Mutating a minibinder against a phage RyR domain protein

The starting design was a 77-residue minibinder that laid two helices against a largely helical surface of its target, an RyR domain containing protein from Olleya phage Harreka_1 (possibly just one domain of it). Nothing here was measured: every structure and every effect on binding was computed.

Target sequence: MEKLEQIAKTCHAVHRAYCLQAGIKTQPEWDEVKTEHKLTVFSTIEKILSGEIKTQAQSHKNFVSFKKSNGWEYGVNYSVDLKTNPRLVENFEHLHLEDRIKESVFLECVKSFIN

Starting binder: SKEEIEKEYEKFLKELRPLLKLLVKAIKKLSESGDEGNEEDKEEIKEALDAITELFAKGIKKLKKLEEEAEEDDSSS

The two are predicted to dock like this:
């Protein structure tokens, strides 16, 4: 559990640094992140560590599956009220370049702990 | 071109991986101490994060430029 949180804090910080540099929507610092989001982060990290998620495509599919199971679907605009998100494209390669990098940065950071 | 974008994307990941490894190594060393008194470990973390941030800035700039050039090529027929 402590090791999982260490990984989460580190990878969140690196991911946040990317978003800030790219000028795109950025999560708050780890201590200010909502509990629901933290649990999602832990779950994703566990899947990467176990080998269930190995590639960017698998990571993206996991994100899409999770959001769809919570009632979200593709929409041109991000909307909490409508539960639409433009990132909910079927294939990783259809993501805008900035989002493609964002997903890759997080995955690579978690993988760096595996060695 | 799309080929140039993919090649630069792969280069970016190749450069990112060793910096992430240095960051992780420094973080593991700091957590082993149990005390936050080791300034060298904290400096190693800062240096790794600074290098990662610099890579992000340079990589984003180059990839955005290549993306703009690819769009111009598609529309210039």
């Amino acid at each position: 559990m402590e090791k999982l949180e260490q990984i989460a804090k580190t990878c969140h910080a690196v991911h946040r640094a990317y978003c800030l540099q790219a000028g795109i929507k950025t999560q708050p610092e780890w201590d200010e992140v909502k509990t629901e989001h933290k649990l999602t982060v832990f779950s994703t990290i566990e899947k990467i560590l176990s080998g269930e998620i190995k590639t960017q495509a698998q990571s993206h599919k996991n994100f899409v599956s999770f959001k769809k199971s919570n009632g979200w679907e593709y929409g041109v605009n991000y909307s909490v009220d409508l539960k639409t998100n433009p990132r909910l494209v079927e294939n990783f390669e259809h993501l805008h370049l900035e989002d493609r990098i964002k997903e890759s940065v997080f995955l690579e950071c978690v993988k760096s702990f595996i060695n | 071109s799309k080929e140039e974008i993919e090649k630069e994307y792969e280069k970016f990941l190749k450069e990112l991986r060793p910096l992430l490894k240095l960051l992780v190594k420094a973080i593991k060393k700091l957590s082993e101490s149990g005390d936050e008194g080791n300034e060298e470990d904290k400096e190693e973390i800062k240096e790794a994060l600074d290098a990662i941030t610099e890579l992000f800035a340079k990589g984003i700039k180059k990839l955005k430029k290549l993306e703009e050039e690819a769009e111009e090529d598609d529309s210039s027929s």

Along the binder's first helix, I5, Y9, F12, L13 and L16 covered target L97, I101, S104 and V105. Binder L20 met target V14, E108 and C109, and L23, V24 and I27 continued over target Q6, T10, S112 and F113. Binder E6 and R17 formed salt bridges with target R100 and E108, while Y9 and S31 hydrogen bonded to target S104 and Q6. On the second helix, T53, F56 and I60 gathered around target Q21, and L63 and E67 reached target L97.

Each step mutated the best design so far, called the reference, and was compared with it.

Step 1. With L49Q+A57S, the binder's predicted hold on the target was about unchanged. Binder L49 had only grazed target V14, and glutamine made no lasting contact; serine at 57 brushed target Q21 as alanine had. Both positions seemed peripheral enough to accept polar groups. The starting design remained the reference.

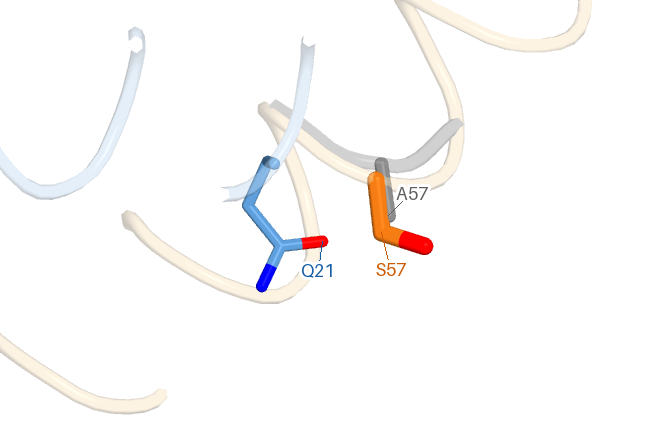
Binder A57S beside target Q21, with the old side chain gray, the new one orange and the target blue. Here and below, any dashes link polar atoms that lie close in one sampled model; the description keeps to bonds found in a majority of the models.

Step 2. Carrying L20K+K28R+F56M, the binder fell far short of the reference in predicted binding and could not be placed reliably. Binder K28 had been marginal, but L20 and F56 were central, the phenylalanine lying against target V14, A17, Y18, Q21 and V105. A charge at 20 or the loss of that ring could each have been costly.

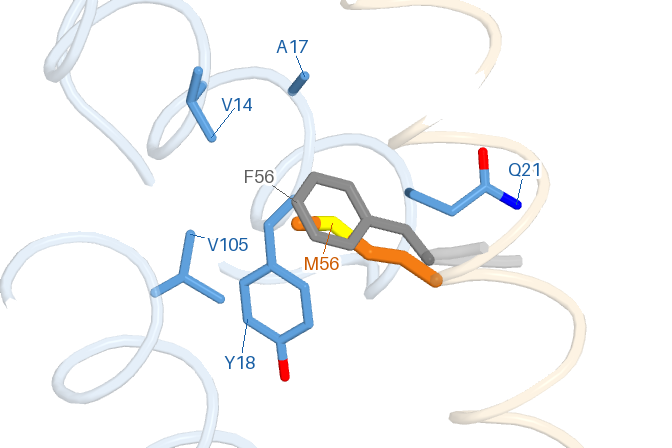
Binder F56M among target V14, A17, Y18, Q21 and V105.

Step 3. V24M+S31V+L49I was predicted to make the binder stick much less tightly. Methionine kept binder V24's contacts with target S112 and F113, valine could not supply S31's hydrogen bond to target Q6, and position 49 drifted off target V14. Binder K64 gained a hydrogen bond to the target A22 backbone. These modest changes did not fully explain so large a drop.

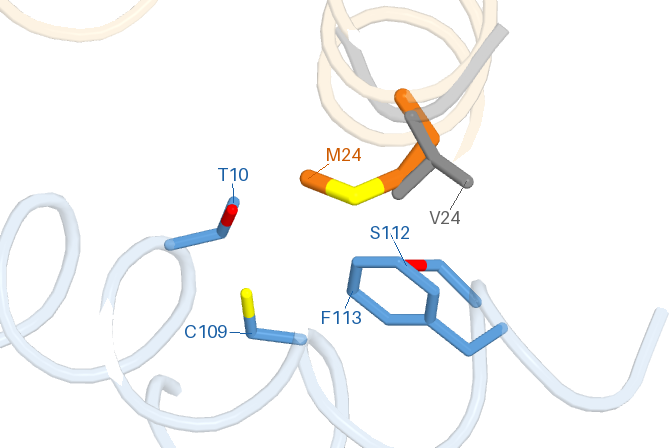
Binder V24M with target T10, C109, S112 and F113.

Step 4. With Y9E+F56Y+I60L, the modelled association seemed to hold, and the reference stayed. Binder E9 gave up target I101 and S104 and took over E6's salt bridge with target R100. Y56 kept most of the ring's packing and hydrogen bonded to the target V14 backbone, L60 matched isoleucine on target Y18, Q21 and A22, and T53 lost target Q21. Gains and losses may have cancelled.

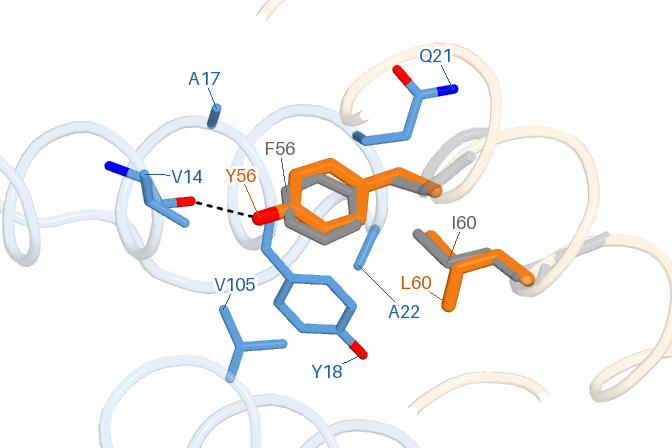
Binder F56Y and I60L against target V14, A17, Y18, Q21, A22 and V105.

Step 5. Given F12I+I52M+F56M, the binder was predicted to bind far less readily, with no trustworthy placement. Binder I52 had hardly reached target V14, but two rings were removed, F12 from target I101 and F56 from its broad patch. Aliphatic side chains may have been poor substitutes for those flat surfaces.

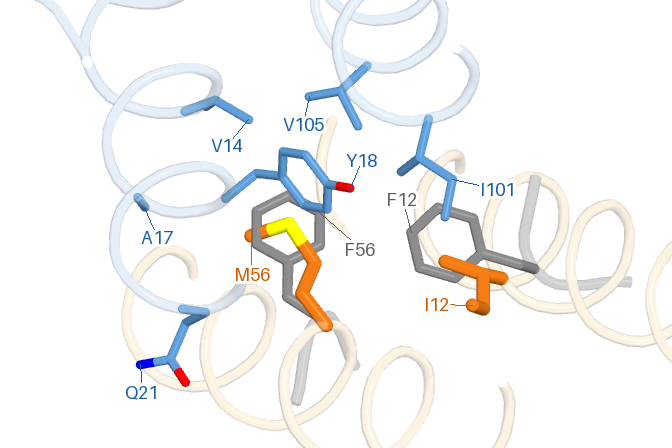
Binder F56M and F12I with target V14, A17, Y18, Q21, I101 and V105.

Step 6. When the binder took on Y9W+L20E+E67R, the result was a large predicted loss of binding and an uncertain pose. Glutamate at 20 would have brought a negative charge beside target E108 and nonpolar V14, a plausible cause. The bulkier ring by target I101 and the charge reversal by target L97 could also have contributed.

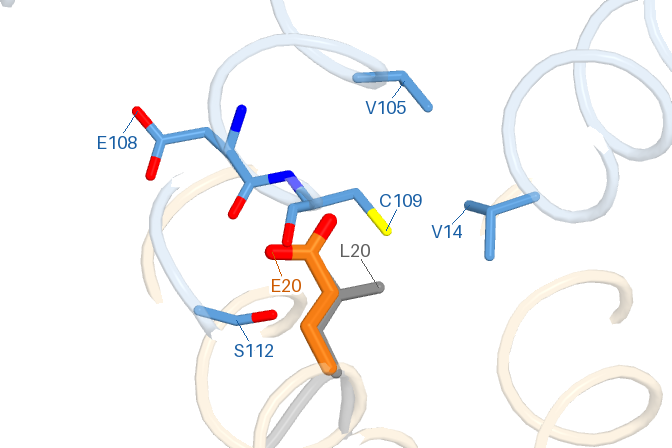
Binder L20E near target V14, V105, E108, C109 and S112.

Step 7. With L20V+T53S, the computed hold loosened sharply, and no dependable binding mode emerged. Each mutation removed just one carbon. Valine, shorter and less comfortable in a helix, may have failed to span target V14, E108 and C109 as leucine had, although the trimming of binder T53 beside target Q21 was not tested separately.

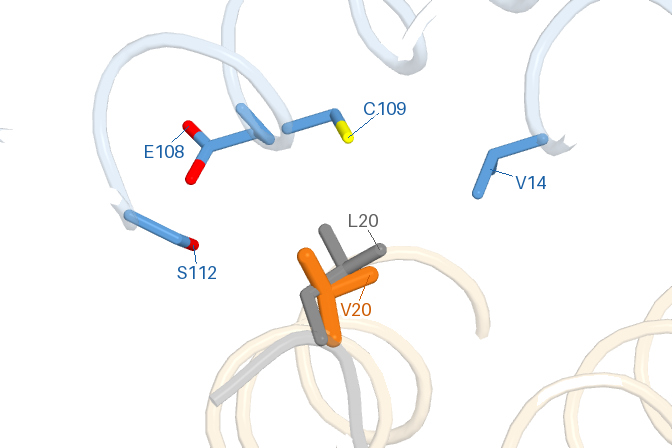
Binder L20V with target V14, E108, C109 and S112.

Step 8. The L13A+L49E+I52A binder badly underperformed the reference in the prediction, and its position was unresolved. Binder L13 had rested on target S104, while L49 and I52 had skirted target V14. Stripping three large hydrophobic side chains could have weakened the interface, the packing between the binder's helices, or both.

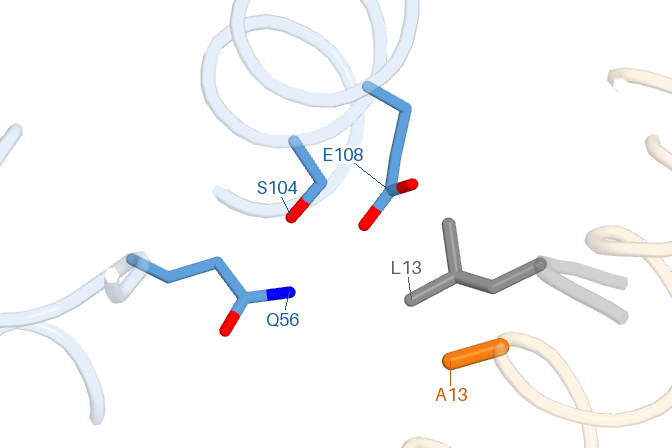
Binder L13A, laid onto the earlier design's pose, with target Q56, S104 and E108.

Step 9. L13K+K28P made the modelled binder stick far less tightly, leaving no credible pose. Lysine put a charge where leucine had covered target S104. Binder K28 had scarcely met target F113, but proline lacks the backbone NH that a helix needs and may have distorted the first helix.

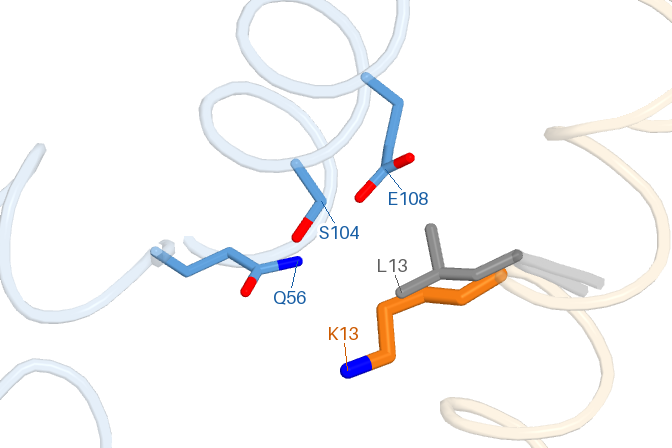
Binder L13K near target Q56, S104 and E108.

Step 10. With Y9F+V24A, the predicted association improved, and this became the reference. Binder F9 lost the hydrogen bond to target S104 but kept I101 and added packing on R100. A24 still met target S112 and F113. New hydrogen bonds joined the binder L20 backbone to target S112 and binder K21 to the target I114 backbone, and binder I27 reached target F113. The smaller alanine may have let the helix settle closer, though neither mutation was tried alone.

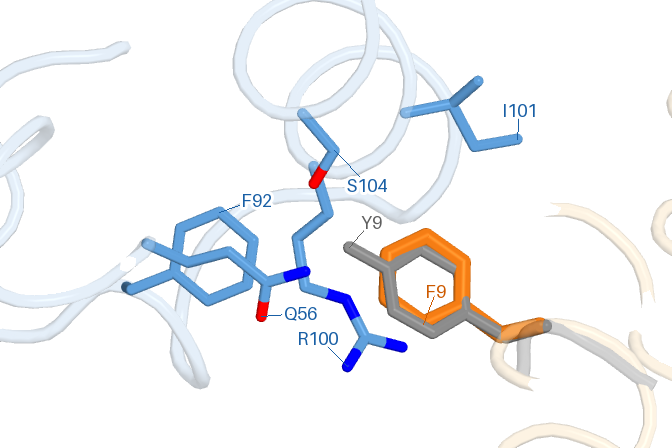
Binder Y9F among target Q56, F92, R100, I101 and S104.

Step 11. Bearing L20D+K28L, the binder was expected to bind much less readily and could not be positioned with confidence. Aspartate offered a short, charged side chain to target V14, C109 and the like-charged E108, probably a poor match. Leucine also removed the amine with which binder K28, in this reference, hydrogen bonded to the target F113 backbone.

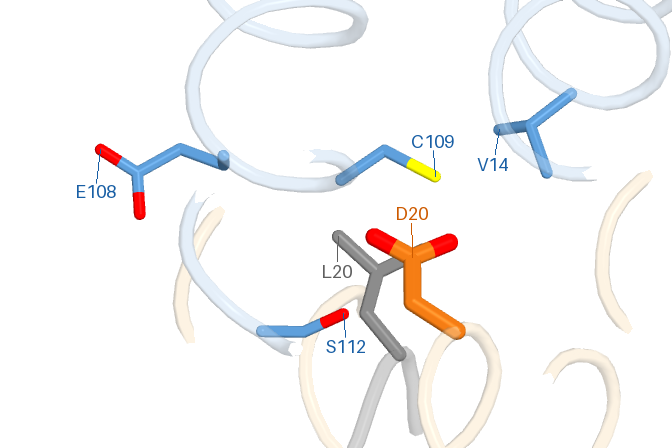
Binder L20D with target V14, E108, C109 and S112.

Step 12. Introducing I5Y+L20Y brought a steep loss of predicted binding. Binder Y5 kept target L97 and hydrogen bonded to target R100, Y20 retained leucine's packing partners, and some contacts appeared elsewhere. However, both hydrogen bonds gained in step 10 vanished, as did binder E6's salt bridge and R17's packing on target E108. The larger ring at 20 may have wedged the helix away.

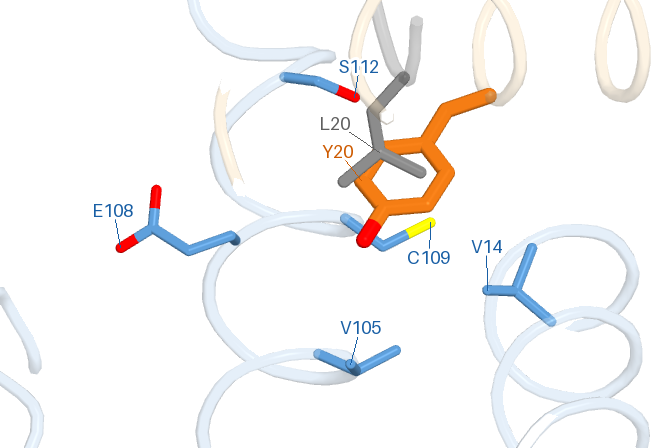
Binder L20Y against target V14, V105, E108, C109 and S112.

Step 13. With E6Y+F12V+L13Y, the predicted hold weakened greatly, and the pose was unreliable. The mutations removed the charge that paired with target R100, shrank the side chain on target I101 and enlarged the one on target S104. Since the E6 salt bridge had been lost without net harm in step 4, positions 12 and 13 seemed the likelier culprits.

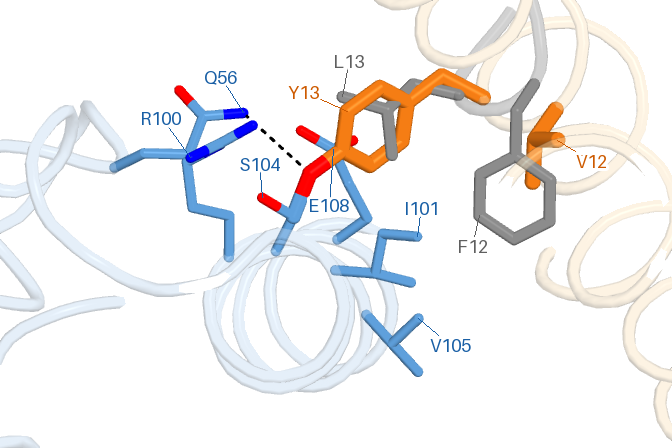
Binder L13Y and F12V with target Q56, R100, I101, S104, V105 and E108.

Step 14. The F12W+F56W+L63S binder trailed the reference by a wide margin in computed binding, without a convincing placement. Tryptophan preserved aromatic character but may have been too large for either site, while serine withdrew binder L63's hydrophobic cover from target L97 and I101.

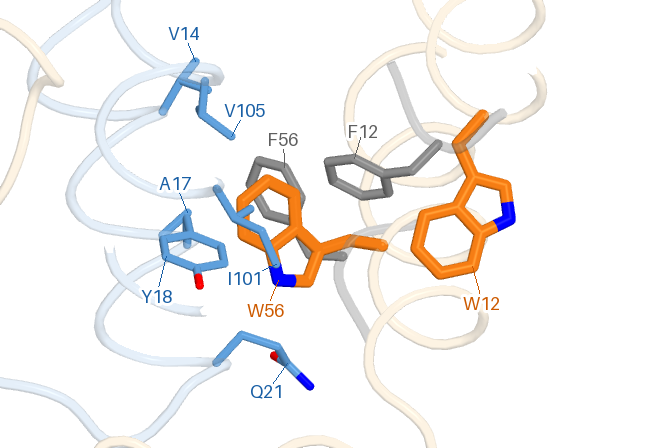
Binder F56W and F12W, laid onto the earlier design's pose, with target V14, A17, Y18, Q21, I101 and V105.

Step 15. K28I+T53S+K64R was predicted to make the binder stick more tightly, and all three were carried into a new reference. Binder K64 had only brushed target A22; arginine packed against it, hydrogen bonded to its backbone and formed a salt bridge with target E98, as its broad guanidinium group allows. I28 kept packing on target F113 without lysine's hydrogen bond, and S53 sat more firmly on target Q21. Arginine was an attractive but unproven explanation. Serine's acceptance here also pointed to L20V as the problem in step 7.

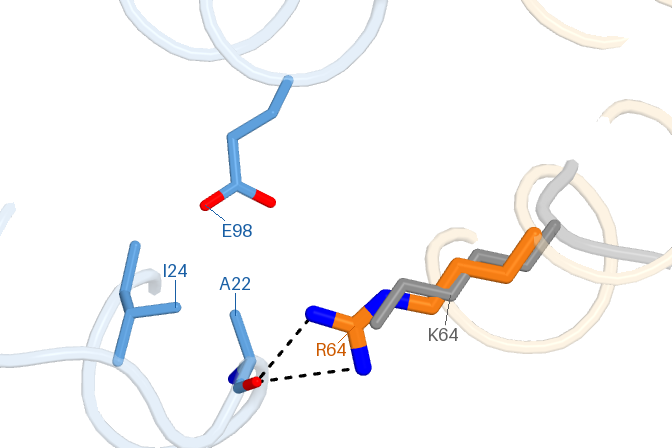
Binder K64R with target A22, I24 and E98.

Step 16. With L20I+A24K+A57G, the modelled association deteriorated markedly. Binder I20 kept only target C109, losing V14, E108 and the hydrogen bond to S112. K24 still touched target F113 and bonded to the S112 backbone, G57 remained marginal, and binder I5 left target L97 as contacts shifted. Isoleucine's branching near the backbone may have fitted poorly, or lysine may have crowded position 24.

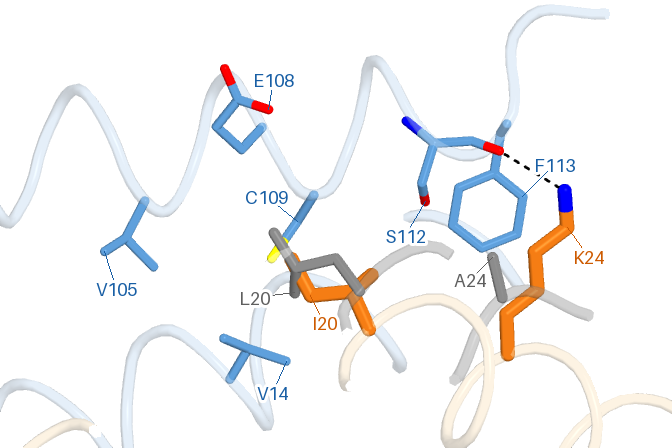
Binder L20I and A24K with target V14, V105, E108, C109, S112 and F113.

Step 17. Given E54D+E68A, the binder was predicted to bind about as before, so the reference stood. Neither position engaged the target steadily before or after mutation, which probably explained why shortening one acidic side chain and removing another mattered little.

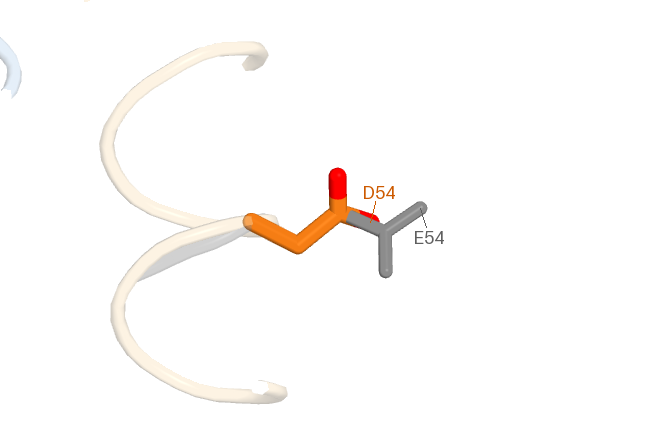
Binder E54D, with no target residue close enough to draw.

Step 18. Adding L23Y+A57G produced no clear change in predicted binding, and neither was kept. Binder Y23 extended from target T10 to V14, and G57 still only skimmed target Q21. The extra contact may have been offset by losses: binder F12 left target I101, I27 left target F113, and L20's backbone bond to target S112 broke.

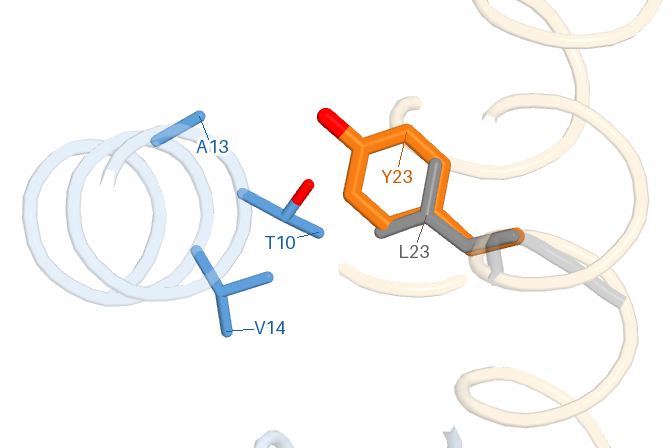
Binder L23Y beside target T10, A13 and V14.

Step 19. With F12V+L20Y, the predicted hold slackened severely. Valine at 12 no longer reached target I101 or V105. Y20 packed on target V14, E108, C109 and S112, but its backbone hydrogen bond was gone and binder R17 stopped packing on target E108, as in step 12. A gap at one position and crowding at the other seemed plausible.

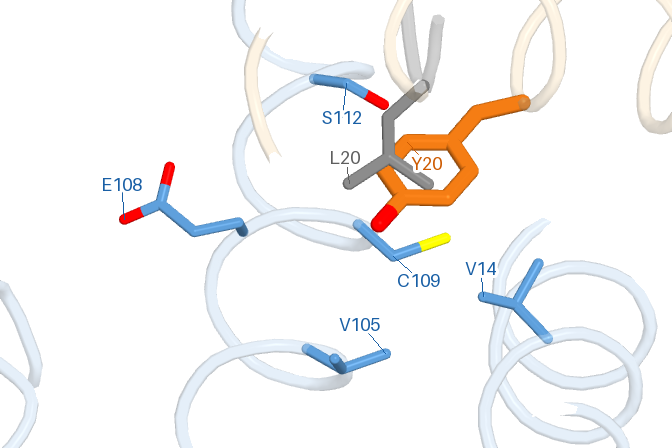
Binder L20Y among target V14, V105, E108, C109 and S112.

The best design was that of step 15, carrying Y9F+V24A+K28I+T53S+K64R. It was predicted to bind better than the start, with a confidently modelled interface.

Final binder: SKEEIEKEFEKFLKELRPLLKLLAKAIIKLSESGDEGNEEDKEEIKEALDAISELFAKGIKKLRKLEEEAEEDDSSS

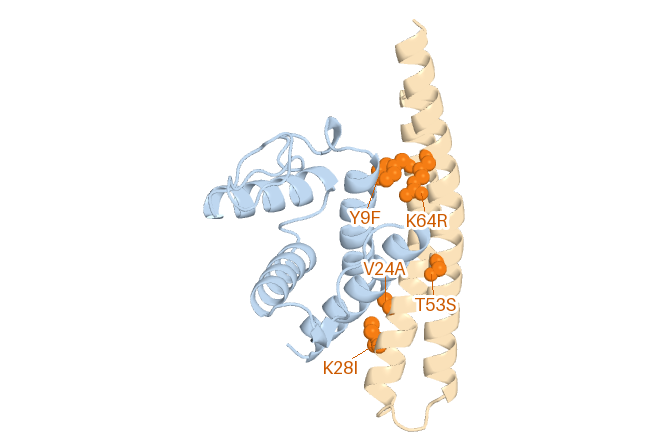
The final complex, target pale blue and binder pale orange, with side chains that differ from the start as orange spheres.

For this target, the predictions favored a hydrophobic center of closely fitted side chains, though mutations always came in groups and individual roles remain inferences. Leucine at binder position 20, against target V14, E108 and C109, was the clearest preference: every charged, beta-branched or aromatic replacement belonged to a much poorer design. Binder F12, on target I101 and V105, and L13, on target S104, also appeared best left alone. Position 56 suited phenylalanine or tyrosine over target V14, A17, Y18, Q21 and V105, whereas designs with methionine or tryptophan fared badly.

Around that center, the predictions favored phenylalanine at binder position 9, a small residue at 24 facing target S112 and F113, isoleucine at 28, serine at 53, and arginine at 64 reaching target A22 and E98. The best design also kept aliphatic packing at binder 16, 60 and 63, the salt bridges from E6 and R17, and the hydrogen bond from S31. Binder positions 54, 57 and 68 tolerated the changes tried. The models argued against charge or altered shape at 20, long side chains at 24, and proline within the first helix.